# Seventeen steps with a minibinder against a CopZ zinc binding domain protein

The starting design is a helical minibinder of 73 residues, set against a CopZ zinc binding domain-containing protein from Bacillales. Every structure and binding outcome here is a computed prediction, not a laboratory measurement.

Target sequence: MDCCAPTNRGETTETNCPKCGQNGRRVPLITLKSLLKPAALATLVPDRDYAFCPNPSCETVYFASDGPLTFAAGDLKVPVFQKDSAMDVPVCYCFDWTRERIAEAVRHGGEPLQEIKAHVQAGRCGCEVNNPQGACCMGNVAEFIRQVNGN

Starting binder: NELTDEELLEKNKKIVKKALKKEKNPEIKNKIMDFLIMIQELIQMMFKYKKSLSKEIIEEHKKEKEKVKKLIQ

The two are predicted to dock like this:
């Protein structure tokens, strides 16, 4: 499925976040076009490579590979789960699996990953448009489940 | 016998994604991206609210589909 194909896994880039210095993950232009608020979208330069900053301690979400252009969490239409620890923030944006919803499902013997996989197989996934990282959410959901179970 | 709104949007999503990969003209790519975003937002809206599309949304989708169809041809 395109959403979880190797090319959509947010490959690391050779450029580092200009604010925190961490290595960025490649993000498709369509992700920025979809998720930036109108005021931020007006500043977007379309013929440029962008990266996602995964650092939870950094305010930067997107940065351009060849200039000072950055976008912060406040520039996006949705909360960014890497930057926002609240329980009502989605870990899977396509199918609205918030931290709270995942934790509740796990406590009651649910299978959030199986449900997400079924929707991906049905072709409903749109991570490039819906997920701020522009890539598959299933790894992030699995990691959060491990955190819930490891406490 | 007929495709649901969701099935039609998924079919159109696949077509538009293929067209986006093939297109080399930046201005046309940008418009195809906007249409794909619209499709994905509609799919998510229907999923989140478990509803069919309103007449107004369907008409807007038809208008954007025709614009993109002309660009692809």

The binder's second helix supplies most of the interface. Its Met33, Leu36 and Ile37 cover a patch formed by target Leu29, Ile30, Lys33, Ser34 and Val129, while its Asn30 and Asp34 make polar contacts with target Lys33. Further along, binder Gln40 rests on target Val129, Gln44 hydrogen bonds to the backbone of target Tyr93, and Phe47 lies against target Phe95 and His119.

The first helix meets a target loop. Binder Glu6 forms a salt bridge with target Arg124, Glu10 sits against target Gly123, and Lys13 hydrogen bonds to the backbone of target Gly123 and Cys125. Binder Lys17 pairs with target Asp2.

Each step below is compared with the baseline, meaning the best design up to that point.

1. Arginine in place of Lys13, together with leucine in place of Met33, gives a far lower predicted affinity. The lysine holds the backbone of target Gly123 and Cys125, and the methionine covers target Leu29, Ile30 and Lys33. The variant has no reliable placement on the target. Both replacements look conservative, but since they arrive together, neither can be singled out.

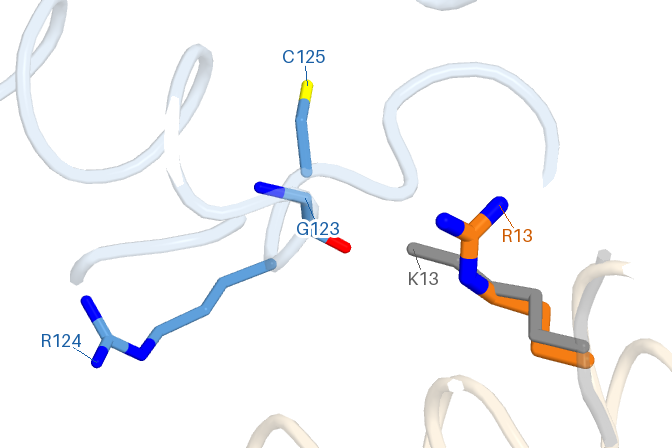
Arginine (orange) in place of binder Lys13 (gray), laid onto the baseline pose, with target Gly123, Arg124 and Cys125 in blue. Here and below, any dashes link polar atoms that lie close in one sampled model; the discussion ignores those that don't recur across predictions.

2. Arginine in place of Pro26 is computed to be strongly unfavorable. The proline, at the start of the second helix, only grazes target Asp47, yet the variant cannot be positioned with confidence. The contacts do not explain this. Proline often suits the first turn of a helix, so its role may be to shape the binder.

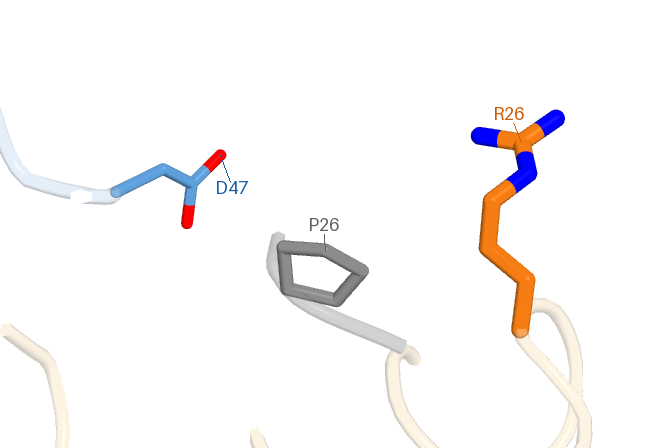
Arginine in place of binder Pro26, overlaid on the baseline pose beside target Asp47.

3. With aspartate in place of Lys17, predicted affinity is higher. This first-helix position gives up its salt bridge with target Asp2, and instead rests against target Met1 and hydrogen bonds to its backbone. Elsewhere, binder Gln40 gains a bond to the backbone of target Arg124, while binder Gln44 loses its bond to target Tyr93. The benefit may come from this wider adjustment as much as from the local contact. Asp17 joins the baseline.

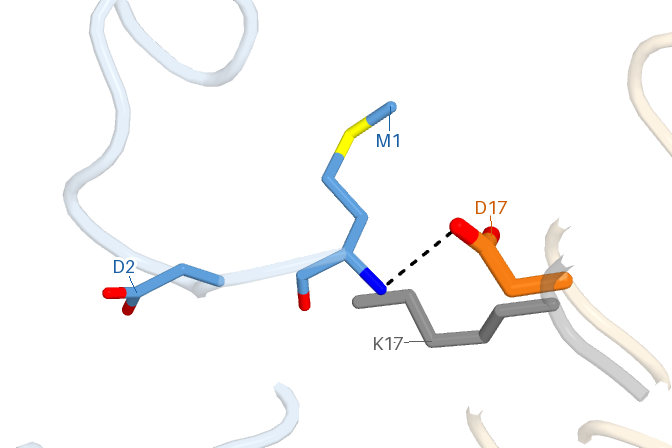
Aspartate in place of binder Lys17, with target Met1 and Asp2.

4. Asparagine in place of Gln44 makes predicted affinity much lower. In this baseline, the second-helix glutamine lies against target Cys94 and hydrogen bonds to the backbone of target Arg124. The variant yields no dependable pose. Asparagine carries the same amide on a chain one carbon shorter, which probably cannot keep these particular contacts.

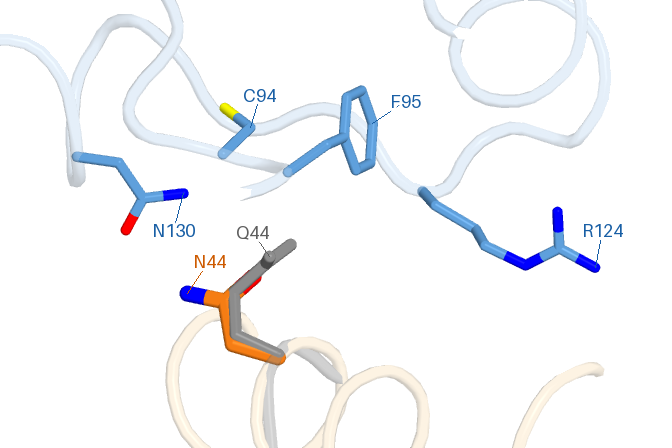
Asparagine in place of binder Gln44, laid onto the baseline pose with target Cys94, Phe95, Arg124 and Asn130.

5. Lysine in place of Met33 is computed to be highly unfavorable. The binder's methionine nestles against target Leu29, Ile30 and Lys33, and with lysine there the binding position becomes uncertain. Both side chains are long and flexible, so the likely problem is a positive charge pushed into a greasy patch beside the target's own lysine.

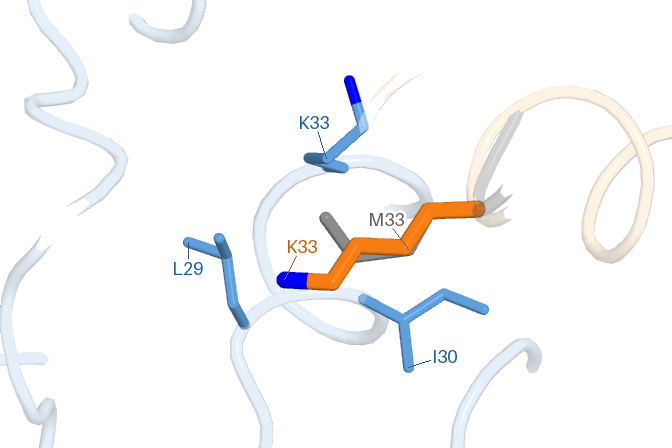
Lysine in place of binder Met33, overlaid on the baseline pose with target Leu29, Ile30 and Lys33.

6. With arginine in place of Glu6, predicted affinity is far lower. The glutamate, early in the first helix, lies along target Arg124 and forms a salt bridge with it. No trustworthy complex emerges for the variant. Reversing the charge presumably turns that attraction into repulsion.

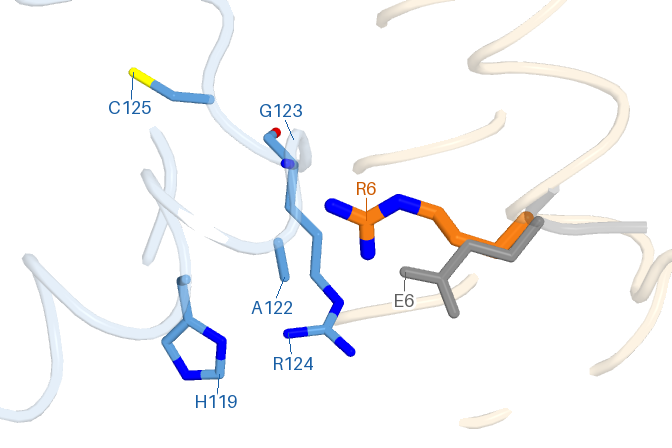
Arginine in place of binder Glu6, laid onto the baseline pose with target His119, Ala122, Gly123, Arg124 and Cys125.

7. Putting asparagine in place of Gln40 is computed to be very unfavorable. From the middle of the second helix, the glutamine reaches the backbone of target Arg124 and fits against target Gly126 and Val129. The variant has no well-defined pose. Since the amide is retained, the missing length is the most plausible cause.

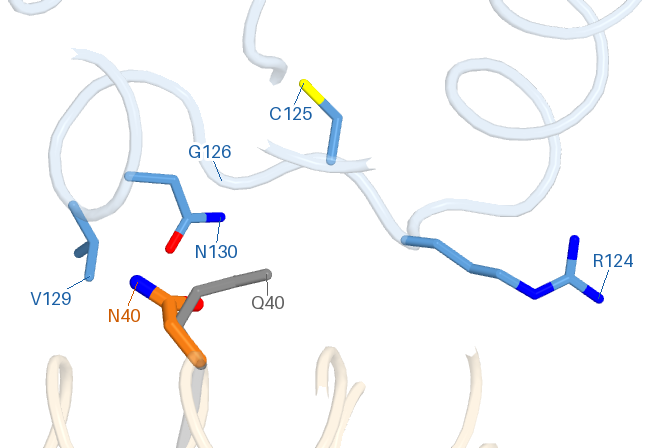
Asparagine in place of binder Gln40, overlaid on the baseline pose with target Arg124, Cys125, Gly126, Val129 and Asn130.

8. This step puts glutamine in place of Glu10 and phenylalanine in place of Lys65, and predicted affinity is higher. Binder Gln10 still sits against target Gly123 and adds a hydrogen bond to the backbone of target Ala122, although binder Lys13 loses its bond to target Gly123. Position 65, on the binder's third helix, makes no lasting target contact with either side chain. The contacts point toward Gln10, but this step alone cannot divide the credit. Both replacements are carried forward.

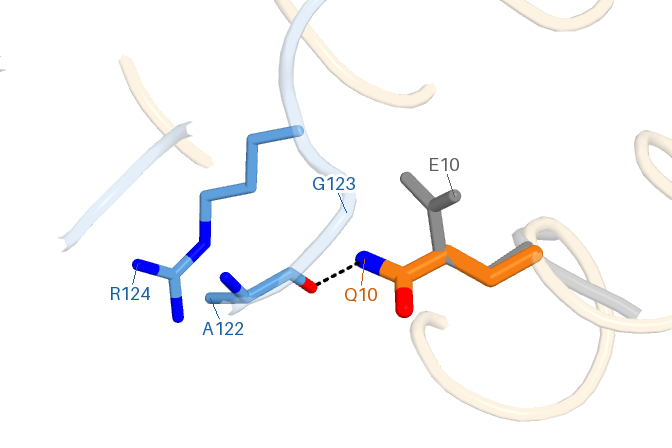
Glutamine in place of binder Glu10, with target Ala122, Gly123 and Arg124.

9. Asparagine in place of Phe47 leaves predicted affinity much lower. The ring, near the end of the second helix, leans on target Phe95 and His119, and without it the binder cannot be placed reliably. A small polar side chain probably offers too little surface to these aromatic neighbors.

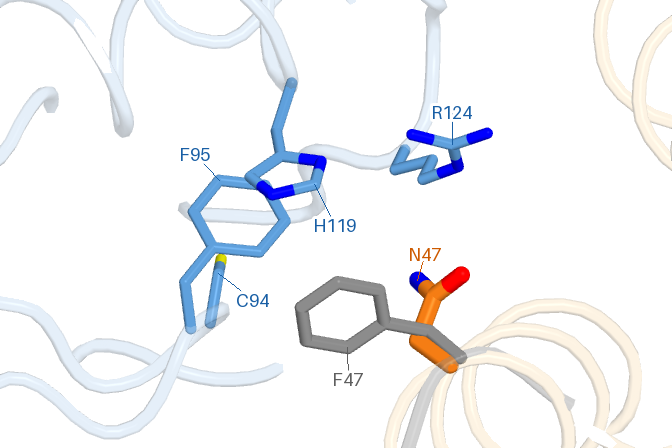
Asparagine in place of binder Phe47, laid onto the baseline pose with target Cys94, Phe95, His119 and Arg124.

10. Glutamate in place of Ser52 is computed to be favorable. Neither residue, in this binder loop, makes a consistent contact with the target. Nearby, binder Lys48 comes to rest against target Asp96, and binder Phe47 leaves target Phe95. The end of the second helix may be settling differently, though the contacts give no direct explanation. Glu52 becomes part of the baseline.

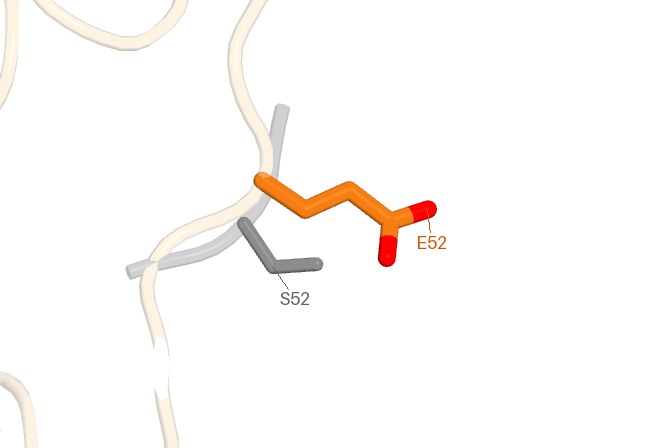
Glutamate in place of binder Ser52, with no target residue close enough to be drawn.

11. Asparagine in place of Gln44, tried on the current baseline, gives a far higher predicted affinity. By now the glutamine only brushes target Tyr93, Cys94 and Asn130, whereas asparagine makes a hydrogen bond to target Asn130. The gain comes even though binder Lys50 ends up near the like charge of target Arg101.
This is the same replacement as in step 4, with the opposite result. A reasonable reading is that glutamine has useful contacts to lose there and little to lose here, where the shorter amide finds a partner. Asn44 is kept.

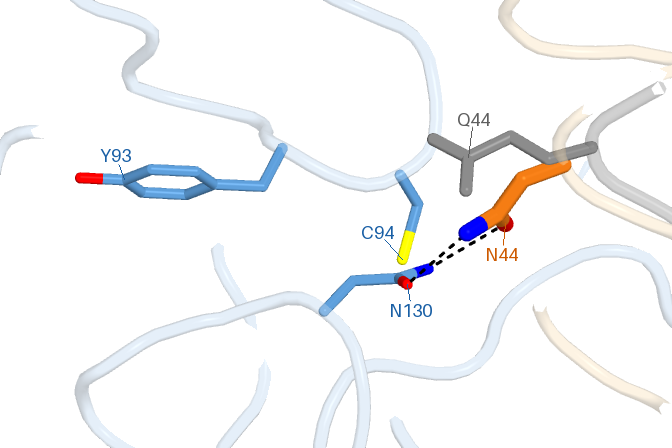
Asparagine in place of binder Gln44, with target Tyr93, Cys94 and Asn130.

12. Glutamate in place of Gln10 is computed to be strongly unfavorable. The glutamine touches target Gly123 and bonds to the backbone of target Ala122, and restoring the starting residue leaves the pose uncertain. Glutamate has a similar shape but cannot donate a hydrogen bond to a backbone carbonyl, which may be the difference. Because binder Phe65 stays, this step shows that Gln10 matters in its own right in this baseline.

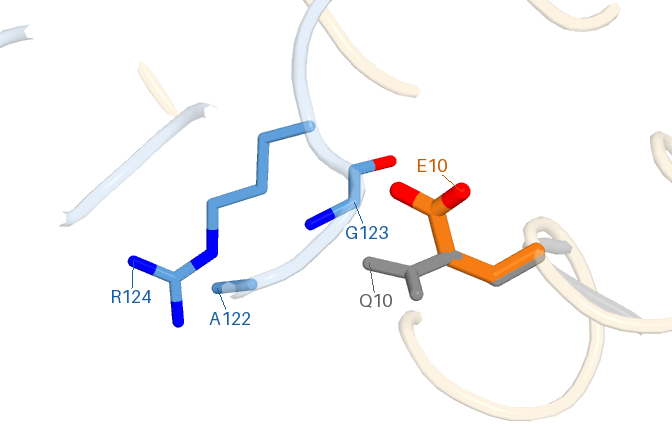
Glutamate in place of binder Gln10, overlaid on the baseline pose with target Ala122, Gly123 and Arg124.

13. With glutamate in place of Lys13, predicted affinity is much lower. The lysine donates a hydrogen bond to the backbone of target Cys125. The variant adopts a different pose, in which the glutamate forms a salt bridge with target Arg25. That new pairing apparently does not make up for losing the original arrangement.

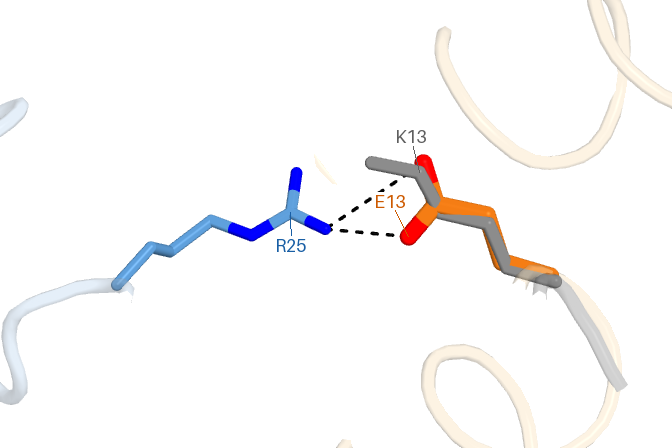
Glutamate in place of binder Lys13, with target Arg25 and the baseline binder laid onto the variant's pose.

14. Aspartate in place of Asn44 is computed to be highly unfavorable. The asparagine hydrogen bonds to target Asn130, while the aspartate variant finds no convincing position. The two side chains are almost the same size, suggesting that this site needs the amide's donor group or tolerates a negative charge poorly.

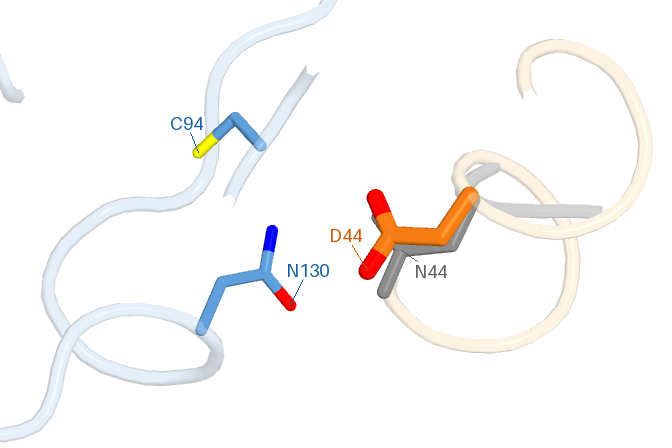
Aspartate in place of binder Asn44, laid onto the baseline pose with target Cys94 and Asn130.

15. Tryptophan in place of Met33 gives a lower predicted affinity. The ring covers target Leu29, Ile30 and Lys33, just as methionine does, but contacts change on the first helix. Binder Gln10 moves its backbone bond from target Ala122 to Gly123, and binder Lys13 loses its bond to target Cys125. The patch seems to accept another hydrophobic residue, although the extra bulk may disturb the fit at the target loop.

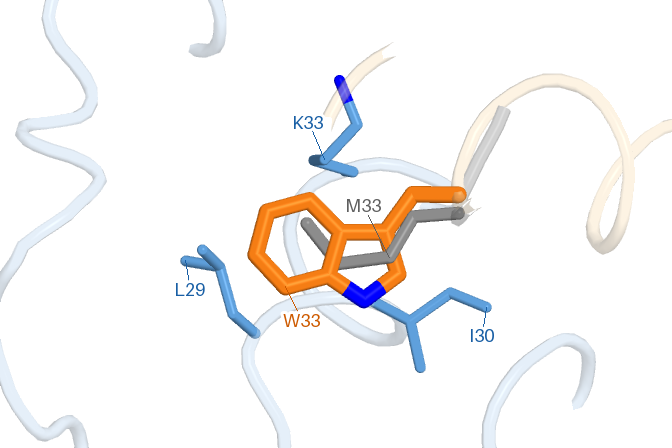
Tryptophan in place of binder Met33, with target Leu29, Ile30 and Lys33.

16. Together, arginine in place of Gln40 and tyrosine in place of Phe47 are computed to be very unfavorable. The arginine keeps glutamine's contacts, adds a backbone bond to target Cys125, and presses against target Cys125 and Asn130. The tyrosine lies on target Arg124, as phenylalanine now does.
Elsewhere, binder Lys13 loses target Cys125, binder Lys48 loses target Cys94, and binder Gln10 switches its bond from target Ala122 to Gly123. Extra contacts at one position may be coming at the expense of others, but the effects of the two replacements cannot be separated.

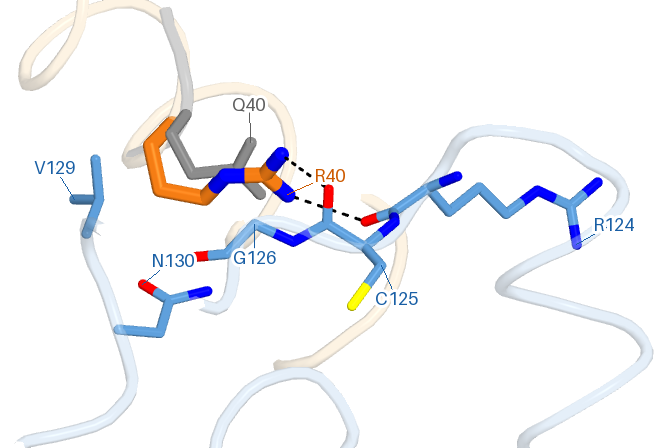
Arginine in place of binder Gln40, with target Arg124, Cys125, Gly126, Val129 and Asn130.

17. With arginine in place of Asn30, predicted affinity is essentially unchanged. Early in the second helix, the asparagine hydrogen bonds to target Lys33. Arginine instead reaches target Pro46 and forms a salt bridge with target Asp47. The exchange appears to be roughly even, and the baseline keeps Asn30.

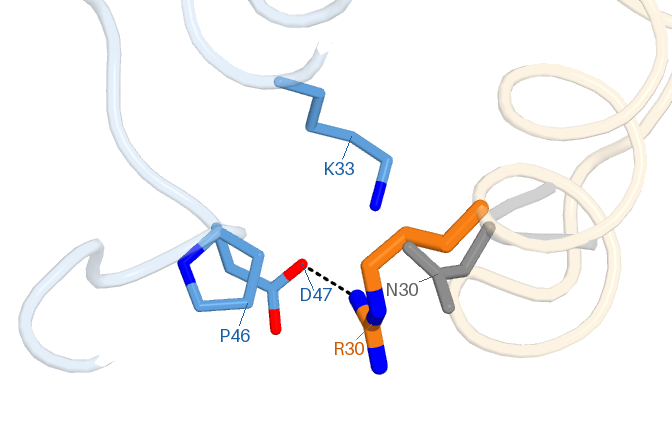
Arginine in place of binder Asn30, with target Lys33, Pro46 and Asp47.

The best design of the series is the one from step 11. It differs from the start at Gln10, Asp17, Asn44, Glu52 and Phe65. Its predicted affinity is far higher than that of the starting design, and its interface is modelled with confidence.

Final binder: NELTDEELLQKNKKIVDKALKKEKNPEIKNKIMDFLIMIQELINMMFKYKKELSKEIIEEHKKEFEKVKKLIQ

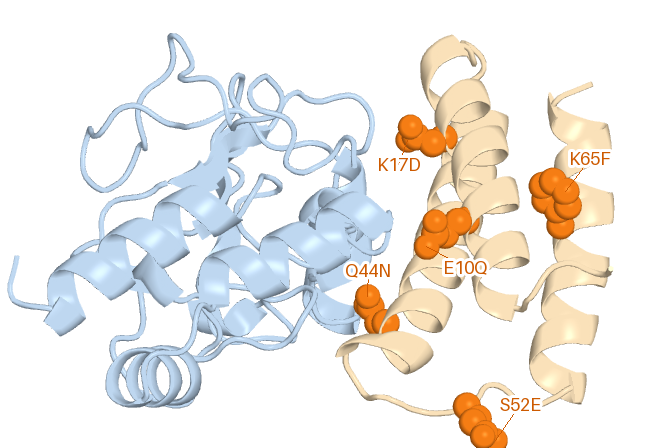
The whole final complex, with the target in pale blue, the binder in pale orange and the side chains that differ from the start as orange spheres.

So what does this target want from a binder? On the second helix, the predictions favor a hydrophobic face over target Leu29, Ile30 and Val129. Methionine suits binder position 33 better than bulky tryptophan or charged lysine. Binder Leu36 and Ile37 complete that face, and Asp34 pairs with target Lys33, although none of these three is varied here. Binder position 47 favors phenylalanine over a small polar residue, while position 30 accepts either asparagine or arginine.

Around the target stretch from Ala122 to Asn130, the predictions favor hydrogen bond donors with suitable reach. Binder Gln10, Lys13 and Gln40 meet the backbone of target Ala122, Cys125 and Arg124 respectively, and an acidic Glu6 on the binder complements the charge of target Arg124. Binder position 44 does best with a neutral amide, and asparagine is preferred only once the other retained replacements are present.

The predictions argue against a positive charge at binder positions 6 and 33, a negative charge at 10, 13 and 44, a shorter side chain at 40, and arginine in place of Pro26. They also suggest caution with added bulk, which can keep or gain local contacts while the bonds to the target's loop backbone slip away.